# Fitting a minibinder to the strands and loops of TabA

This site on the toxin-antitoxin biofilm protein TabA poses a problem of mixed chemistry. Its strands and loops put nonpolar side chains beside charged ones and exposed backbone, so a binder has to cover the greasy parts without leaving polar groups buried and unpaired.

Target sequence: MIIDVLANMDFYKNLNESLYKGLRFLRETDLAALPVGRYEIDGDAVFALVQEYETHLPEECRWEAHYTYTDIQYIVEGSEKMGWKALNDVVKTEDRPEEDIYFFDAEGDHFVLHAGQFAVFAPQDAHRPGLAVDEPAPVKKVVVKVAM

The starting design, a 73-residue minibinder: RYYFDFESEASEEIRELLARLAELAEARDWDAWNALYPEFRDAVRAEFPEKRFHAQLHGGPGEPGYLNVYLTR

Predicted starting complex, target first:
Amino acid sequence: MIIDVLANMDFYKNLNESLYKGLRFLRETDLAALPVGRYEIDGDAVFALVQEYETHLPEECRWEAHYTYTDIQYIVEGSEKMGWKALNDVVKTEDRPEEDIYFFDAEGDHFVLHAGQFAVFAPQDAHRPGLAVDEPAPVKKVVVKVAM
Amino acid sequence: RYYFDFESEASEEIRELLARLAELAEARDWDAWNALYPEFRDAVRAEFPEKRFHAQLHGGPGEPGYLNVYLTR
């Protein structure tokens, strides 16, 4: 798992080529003006999902992980609290392999992302996105999916 | 799977726009999807002006993804 500001992205330049393509897209695109949609960066290997929603109370937020894609979750506007845990042997409460996602109950550490910040969640990263910092509030988020 | 929590309350125009978005996603025509989406959003906002519009587009490997739309006060 990585937590950083987009301004530090060059630190990760040599970590993974596709991951860095995702970070470049975030830097080089006027994300505030970019509508909700799916934007190709490198075919199905790297693409972006632009999301606009209201953050949720904890009872509405689930722990999840992915089988194949690594997420770069970047906050464009607003703030979002996220949970993290190093994935262990979990009991799946719901499994959607065709959507590259599964859900489970877990406990972990929580942190807040503000505008200009990103988190990287690989398949080994259990994560719980979408939480309100205090009360439900608008957020604009870009999720870059990276096949690694 | 394209979900809209107020779909049963919505006009035929909005339901047709949602169905067209689903067809474009199935065809993986993301340029057309991205171009049509603002028309859907604006139609929903005009029909439910007292509601706040929210949308999350999800996707995985090799699939068209799904859209989750909901309205709040």

The structures are predicted and every binding outcome is inferred from them, so nothing here is measured. In each round, a script picks edits and applies them to the running best. Edits always refer to the binder, and target residues are marked as such.

## Round 1: L57Q

One would expect the L57Q variant to bind more weakly than the starting design. On binder strand 2, L57 rests against target G37, R38 and L49 and makes a backbone hydrogen bond to target Q51. Glutamine keeps that bond and the glycine contact but loses the others, suggesting that a polar amide suits this patch poorly. L57 stays.

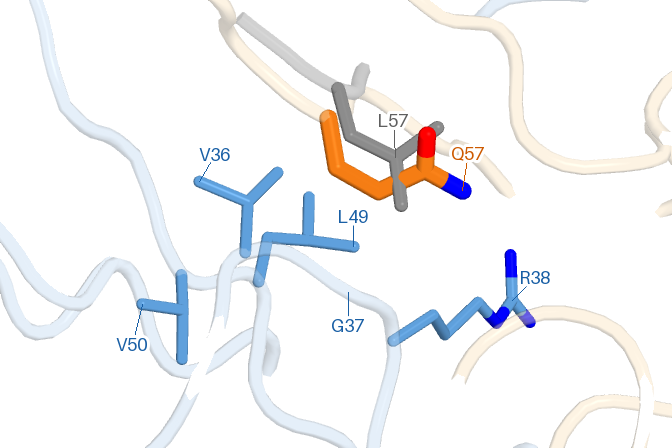
L57Q, with the old side chain in gray, the new one in orange, and target residues including G37, R38 and L49 in blue. Throughout, dashed lines are the polar contacts of just the one model drawn; the text goes by what most predictions agree on, which may be fewer bonds.

## Round 2: W30D and A55K

If W30D and A55K are introduced, the predicted verdict for binding is severe impairment. Binder W30, on helix 2, lies against target R38, while binder A55, on strand 2, pairs its backbone with that of target E52. The variant cannot be placed reliably on the target, so its contacts are unknown and neither edit can be singled out. Both are dropped.

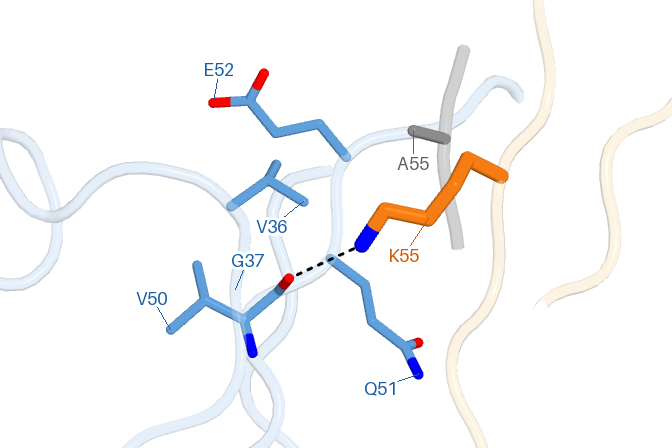
A55K beside target V36, Q51 and E52.

## Round 3: L57A

If L57A is made, binding is likely to be far poorer. Like glutamine, alanine keeps the backbone bond to target Q51 but gives up target R38 and L49. Since both a polar and a short replacement fall behind, the position probably needs leucine's nonpolar bulk, and leucine is retained.

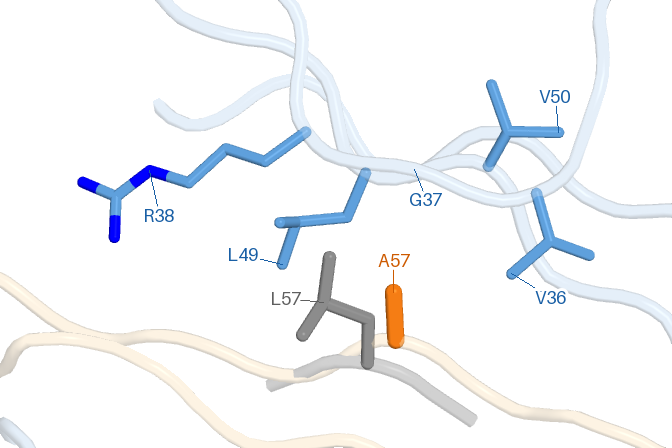
L57A beside target G37, R38 and L49.

## Round 4: Q56G

One would expect Q56G to bind about as tightly as the running best. Binder Q56, on strand 2, leans on target Y53, whereas glycine only grazes target V50 and Q51. New contacts elsewhere, including a hydrogen bond from binder H58 to target Q51, may compensate. The edit is not carried forward.

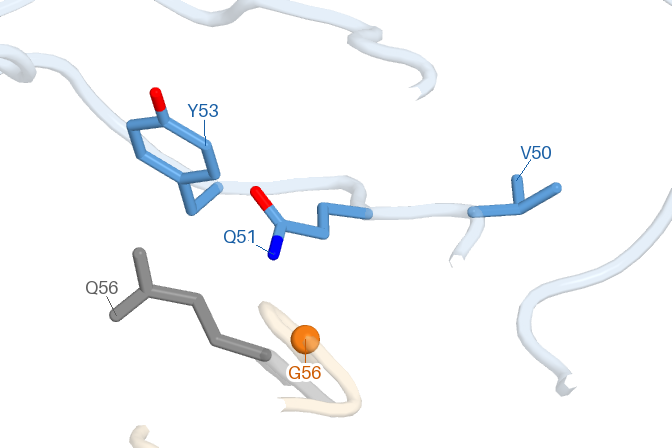
Q56G with target V50, Q51 and Y53.

## Round 5: T72F

With T72F, the computed verdict is impaired binding. Binder T72, on strand 3, just brushes target E54, and the phenylalanine ring finds no lasting partner. Binder Y66 loses its hydrogen bond to target R96, but that also happens in the neutral round 4, so the contacts do not explain the decline. T72 stays.

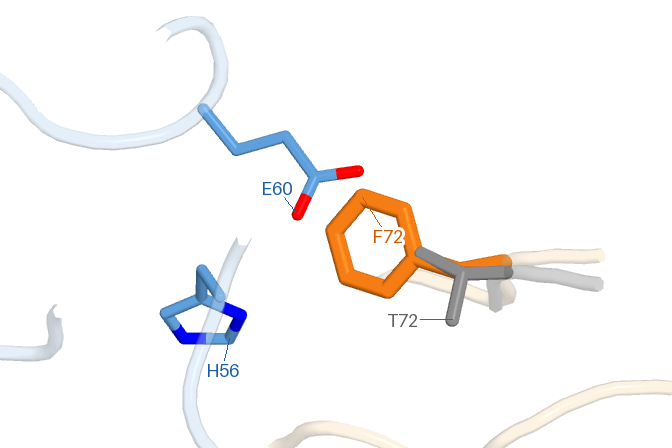
T72F near target H56 and E60, with the old binder laid onto the new pose.

## Round 6: A55L

If A55L is made, binding is predicted to be poorer. Leucine makes only glancing contact with target V36, and the backbone bond to target E52 disappears. Its strand neighbors also lose their contacts with target Y53 and the backbone bond to target Q51, which suggests that the whole strand sits less well. The edit is discarded.

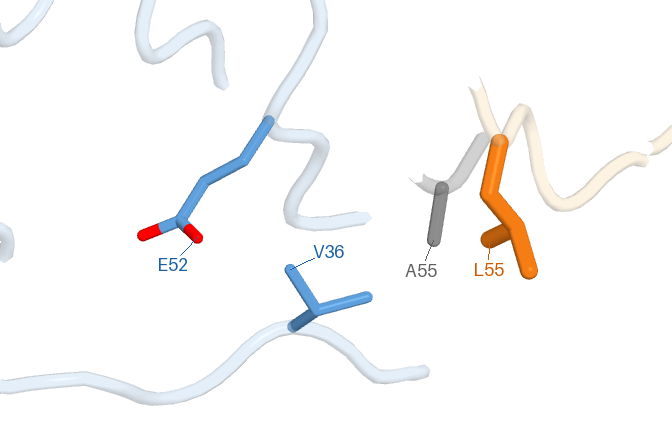
A55L with target V36 and E52.

## Round 7: N34G and Y37F

One would expect the variant with N34G and Y37F, both on helix 2, to bind much more weakly. Binder N34 hydrogen-bonds to the backbone of target R38 and touches target Y39, and glycine does neither. Binder F37 still meets target V36, as the tyrosine does. The contacts point toward N34G, although the pair does not isolate it. Neither edit is kept.

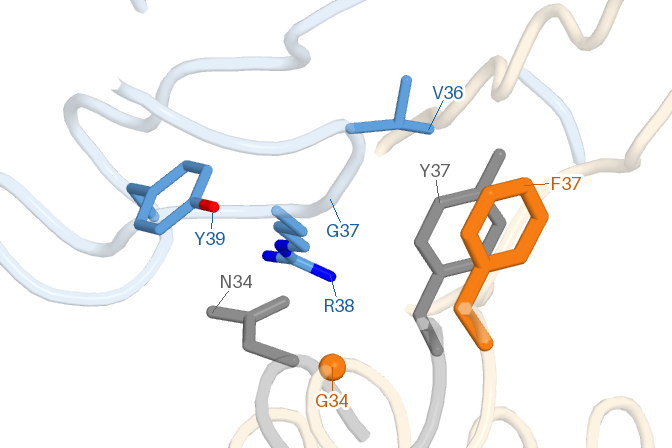
N34G and Y37F beside target V36, R38 and Y39.

## Round 8: T72N

If T72N is introduced, the modelled verdict is essentially no change in binding. Asparagine gives up threonine's faint contact with target E54, while binder R73 gains a hydrogen bond to target H56. This peripheral position seems to tolerate a small polar residue better than a large ring. The starting design remains the running best.

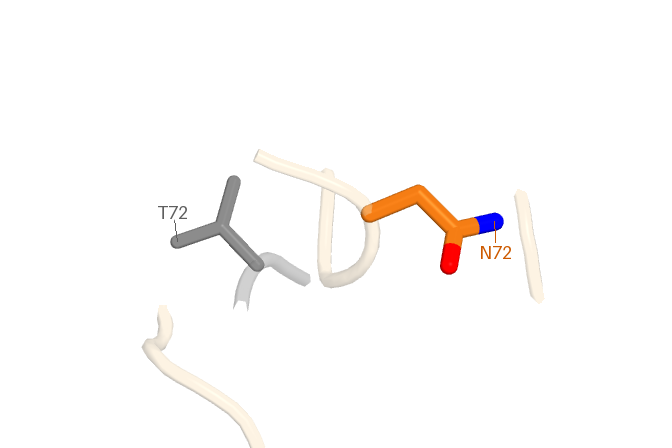
T72N, with the old binder laid onto the new pose and no target residue close enough to draw.

## Round 9: W30E and Y37V

With W30E and Y37V, binding is likely to be far poorer. The edits remove the helix 2 rings that cover target R38 and V36, and no dependable bound arrangement emerges. An acid near arginine might look attractive, but it cannot supply tryptophan's broad face. That could matter here and in round 2, though neither tests binder position 30 alone. Both edits are dropped.

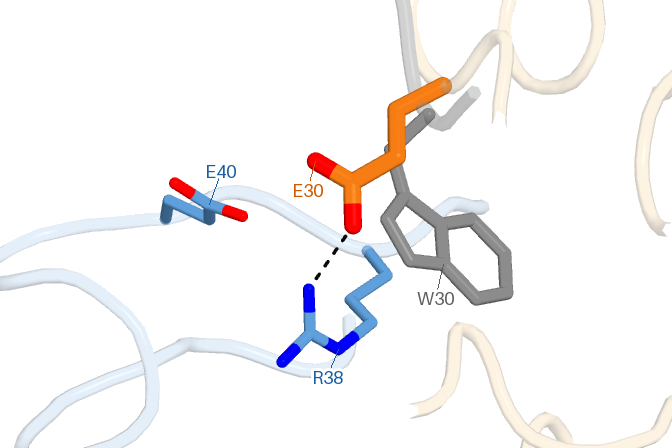
W30E near target R38 and E40.

## Round 10: N34Q

One would expect N34Q to bind more weakly than the running best. Glutamine still touches target Y39 but loses the hydrogen bond to the backbone of target R38. Its amide sits one methylene farther out, so the bond probably depends on asparagine's exact reach. N34 stays.

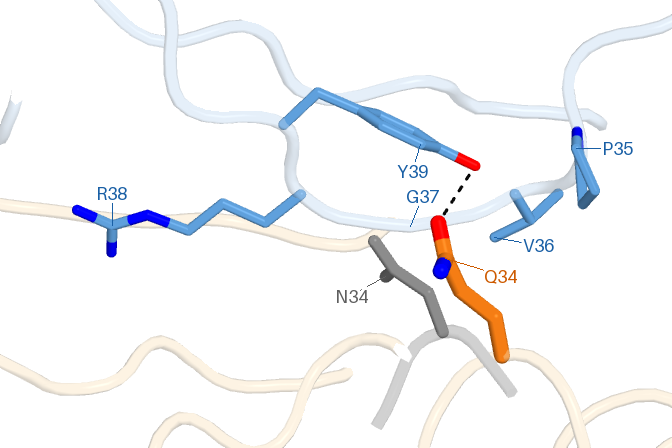
N34Q beside target G37, R38 and Y39.

## Round 11: P61I

For P61I, the predicted verdict is about the same binding. In a binder loop, P61 sits against target Y69 and D100, and isoleucine keeps both while adding target T68. The position apparently accepts another nonpolar shape, but the added contact brings no clear benefit, and proline is retained.

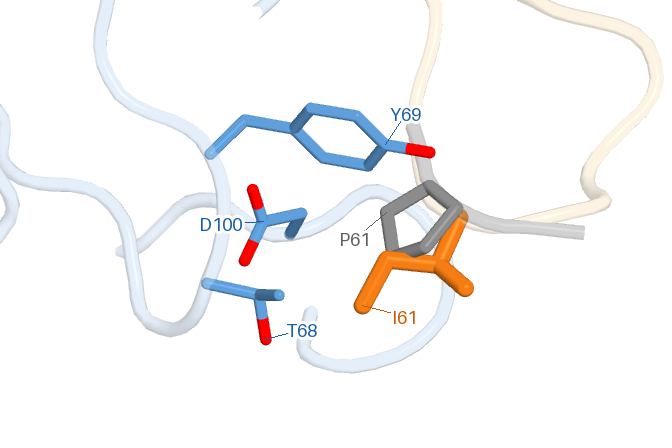
P61I with target T68, Y69 and D100.

## Round 12: N34L

If N34L is made, binding is expected to be far poorer. Leucine is roughly asparagine's shape and preserves the contact with target Y39, but its side chain cannot hydrogen-bond to the backbone of target R38. Together with the glycine and glutamine variants, this argues that a well-placed polar group matters more than filling the space. The edit is discarded.

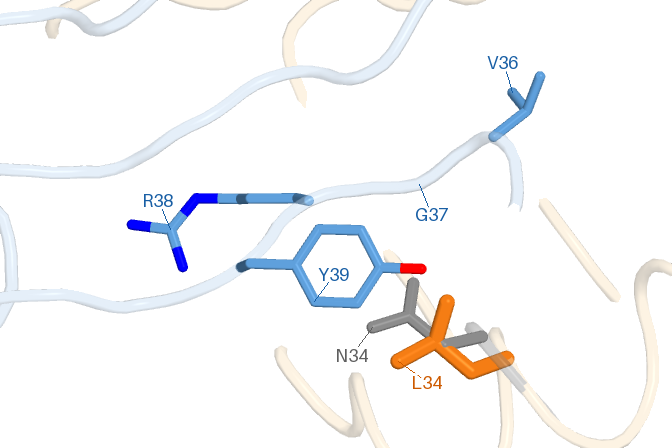
N34L beside target R38 and Y39.

## Round 13: Q56E

One would expect Q56E to bind more tightly than the running best. Glutamate keeps glutamine's contact with target Y53 and adds a hydrogen bond to target H56, while binder A55 settles against target V36. A carboxylate is a good acceptor for histidine, and these gains plausibly outweigh losses at binder H54 and Y66. This variant becomes the running best.

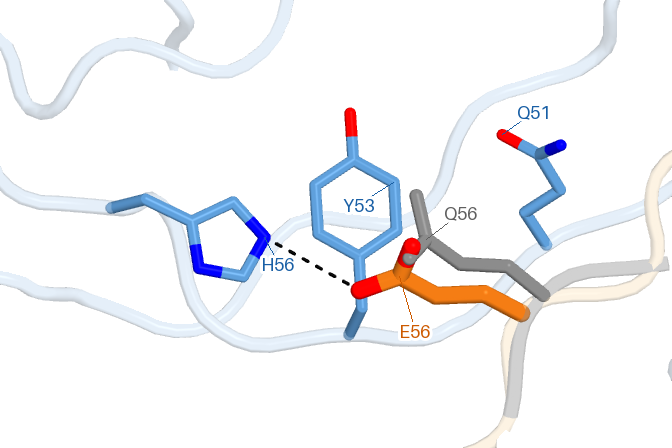
Q56E with target Q51, Y53 and H56.

## Round 14: R52V

If R52V is introduced, the computed verdict is improved binding. Binder R52, on strand 2, forms a salt bridge with target E54, whereas valine has no persistent target contact. The contacts do not explain the gain. Exposed salt bridges often contribute little, and valine's preference for strands may help the fold. R52V is carried forward with Q56E.

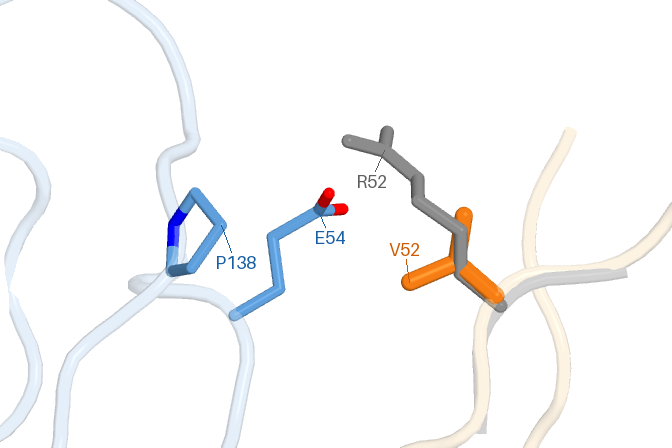
R52V near target E54 and P138.

## Round 15: Y37F and H54R

With Y37F and H54R, binding is likely to be far poorer. Binder F37 keeps target V36. On strand 2, binder R54 retains histidine's contacts with target Y53 and E54, reaches target P138 and forms a salt bridge to target E54. These richer contacts do not account for the loss. Y37F also appears in round 7, but never alone, so its role is unresolved. Neither edit is kept.

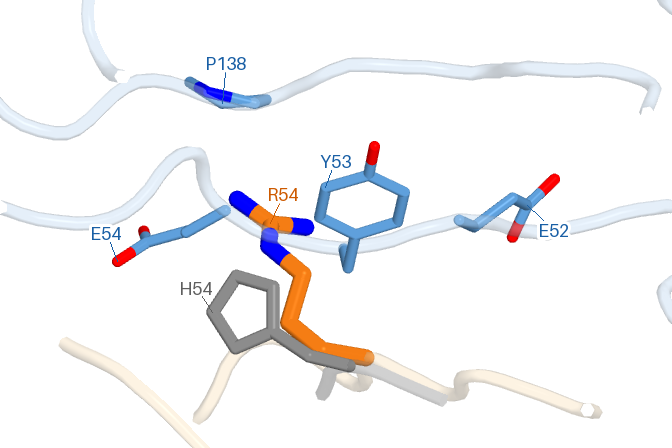
H54R among target Y53, E54 and P138.

## Round 16: A55E and Y70R

One would expect A55E with Y70R to bind more weakly. Binder E55 keeps alanine's contacts but puts a negative charge near target E52. On strand 3, binder Y70 hydrogen-bonds to the backbone of target E54 in the running best, whereas arginine merely skims target H56. Repulsion, the lost bond or both could be responsible, and the pair is dropped.

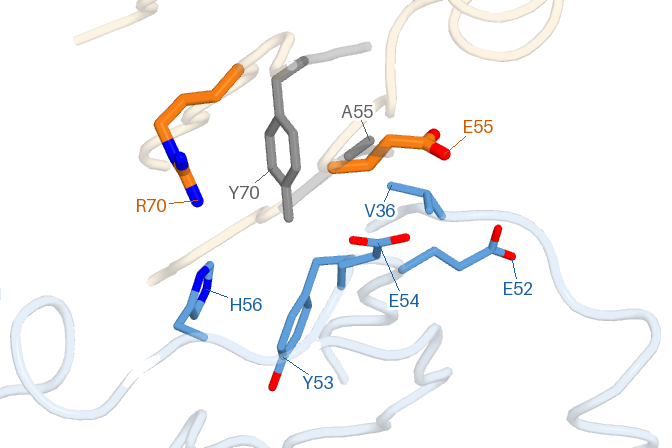
A55E and Y70R with target V36, E52, E54 and H56.

## Round 17: A55S

For A55S, the predicted verdict is severely impaired binding. Serine loses the contact with target V36 and the backbone bond to target E52, leaving only light contact with target E52 and Y53. Bulk alone cannot explain this, since serine is small. The position appears to need a side chain that is both compact and nonpolar, and A55 stays.

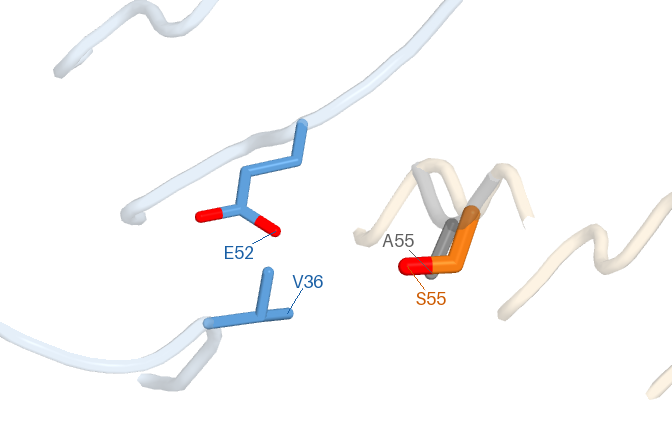
A55S with target V36 and E52.

## Round 18: E56A and V69A

If E56A and V69A are made, binding is predicted to be better. Binder A56 trades glutamate's contacts with target Y53 and H56 for one with target Q51. Binder position 69, on strand 3, has no stable target contact before or after, so any effect there may be indirect. Neither edit can take the credit alone, but the bond gained in round 13 appears dispensable. Both are kept.

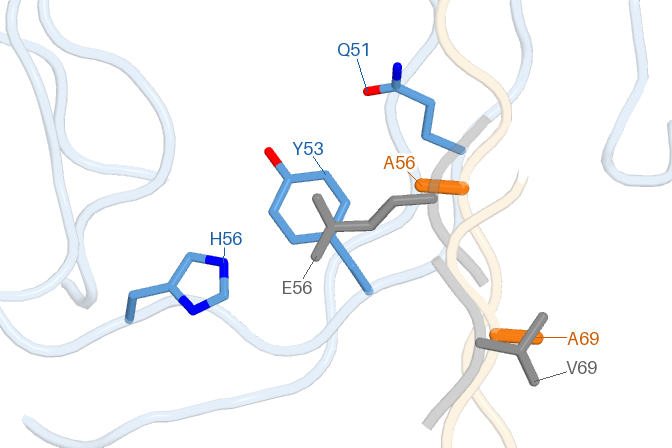
E56A and V69A with target Q51, Y53 and H56.

## The final design and what TabA wants

The overall best carries R52V, Q56A and V69A relative to the start. It is predicted to bind far better than the starting design, and its interface is modelled with confidence.

Final sequence: RYYFDFESEASEEIRELLARLAELAEARDWDAWNALYPEFRDAVRAEFPEKVFHAALHGGPGEPGYLNAYLTR

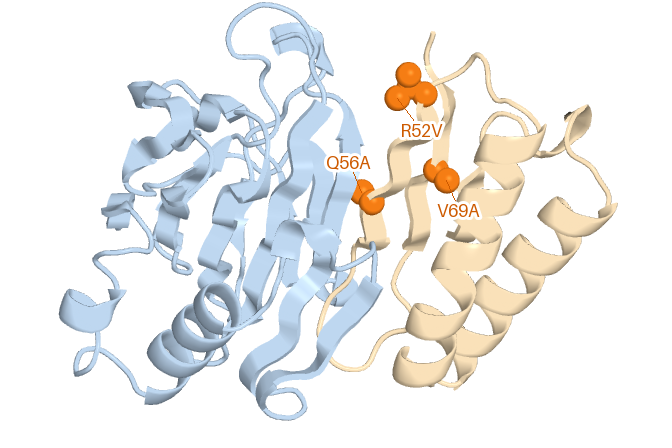
The final complex, with the target in pale blue, the binder in pale orange and the side chains that differ from the start as orange spheres.

The predictions favor an interface carried by binder helix 2 and strand 2. On the helix, they favor asparagine at 34 to bond with the backbone of target R38. The aromatic binder residues W30, W33 and Y37 cover target P35 through R38 and look worth keeping, though none is tested alone. On the strand, the predictions favor backbone bonds to target Q51 and E52, with a small nonpolar alanine at 55 and a leucine at 57 that reaches target R38 and L49.

There is more freedom at binder positions 56 and 61, and valine is preferred to arginine at 52. Binder H54 and Y70 are safest left alone, on the evidence of paired edits only. The changes to avoid are a short or polar residue at 57, a bulky or polar one at 55, anything at 34 that gives up its hydrogen bond, phenylalanine at 72 and, less certainly, an acid at 30. An extra salt bridge is not in itself a reason to expect tighter binding to this target.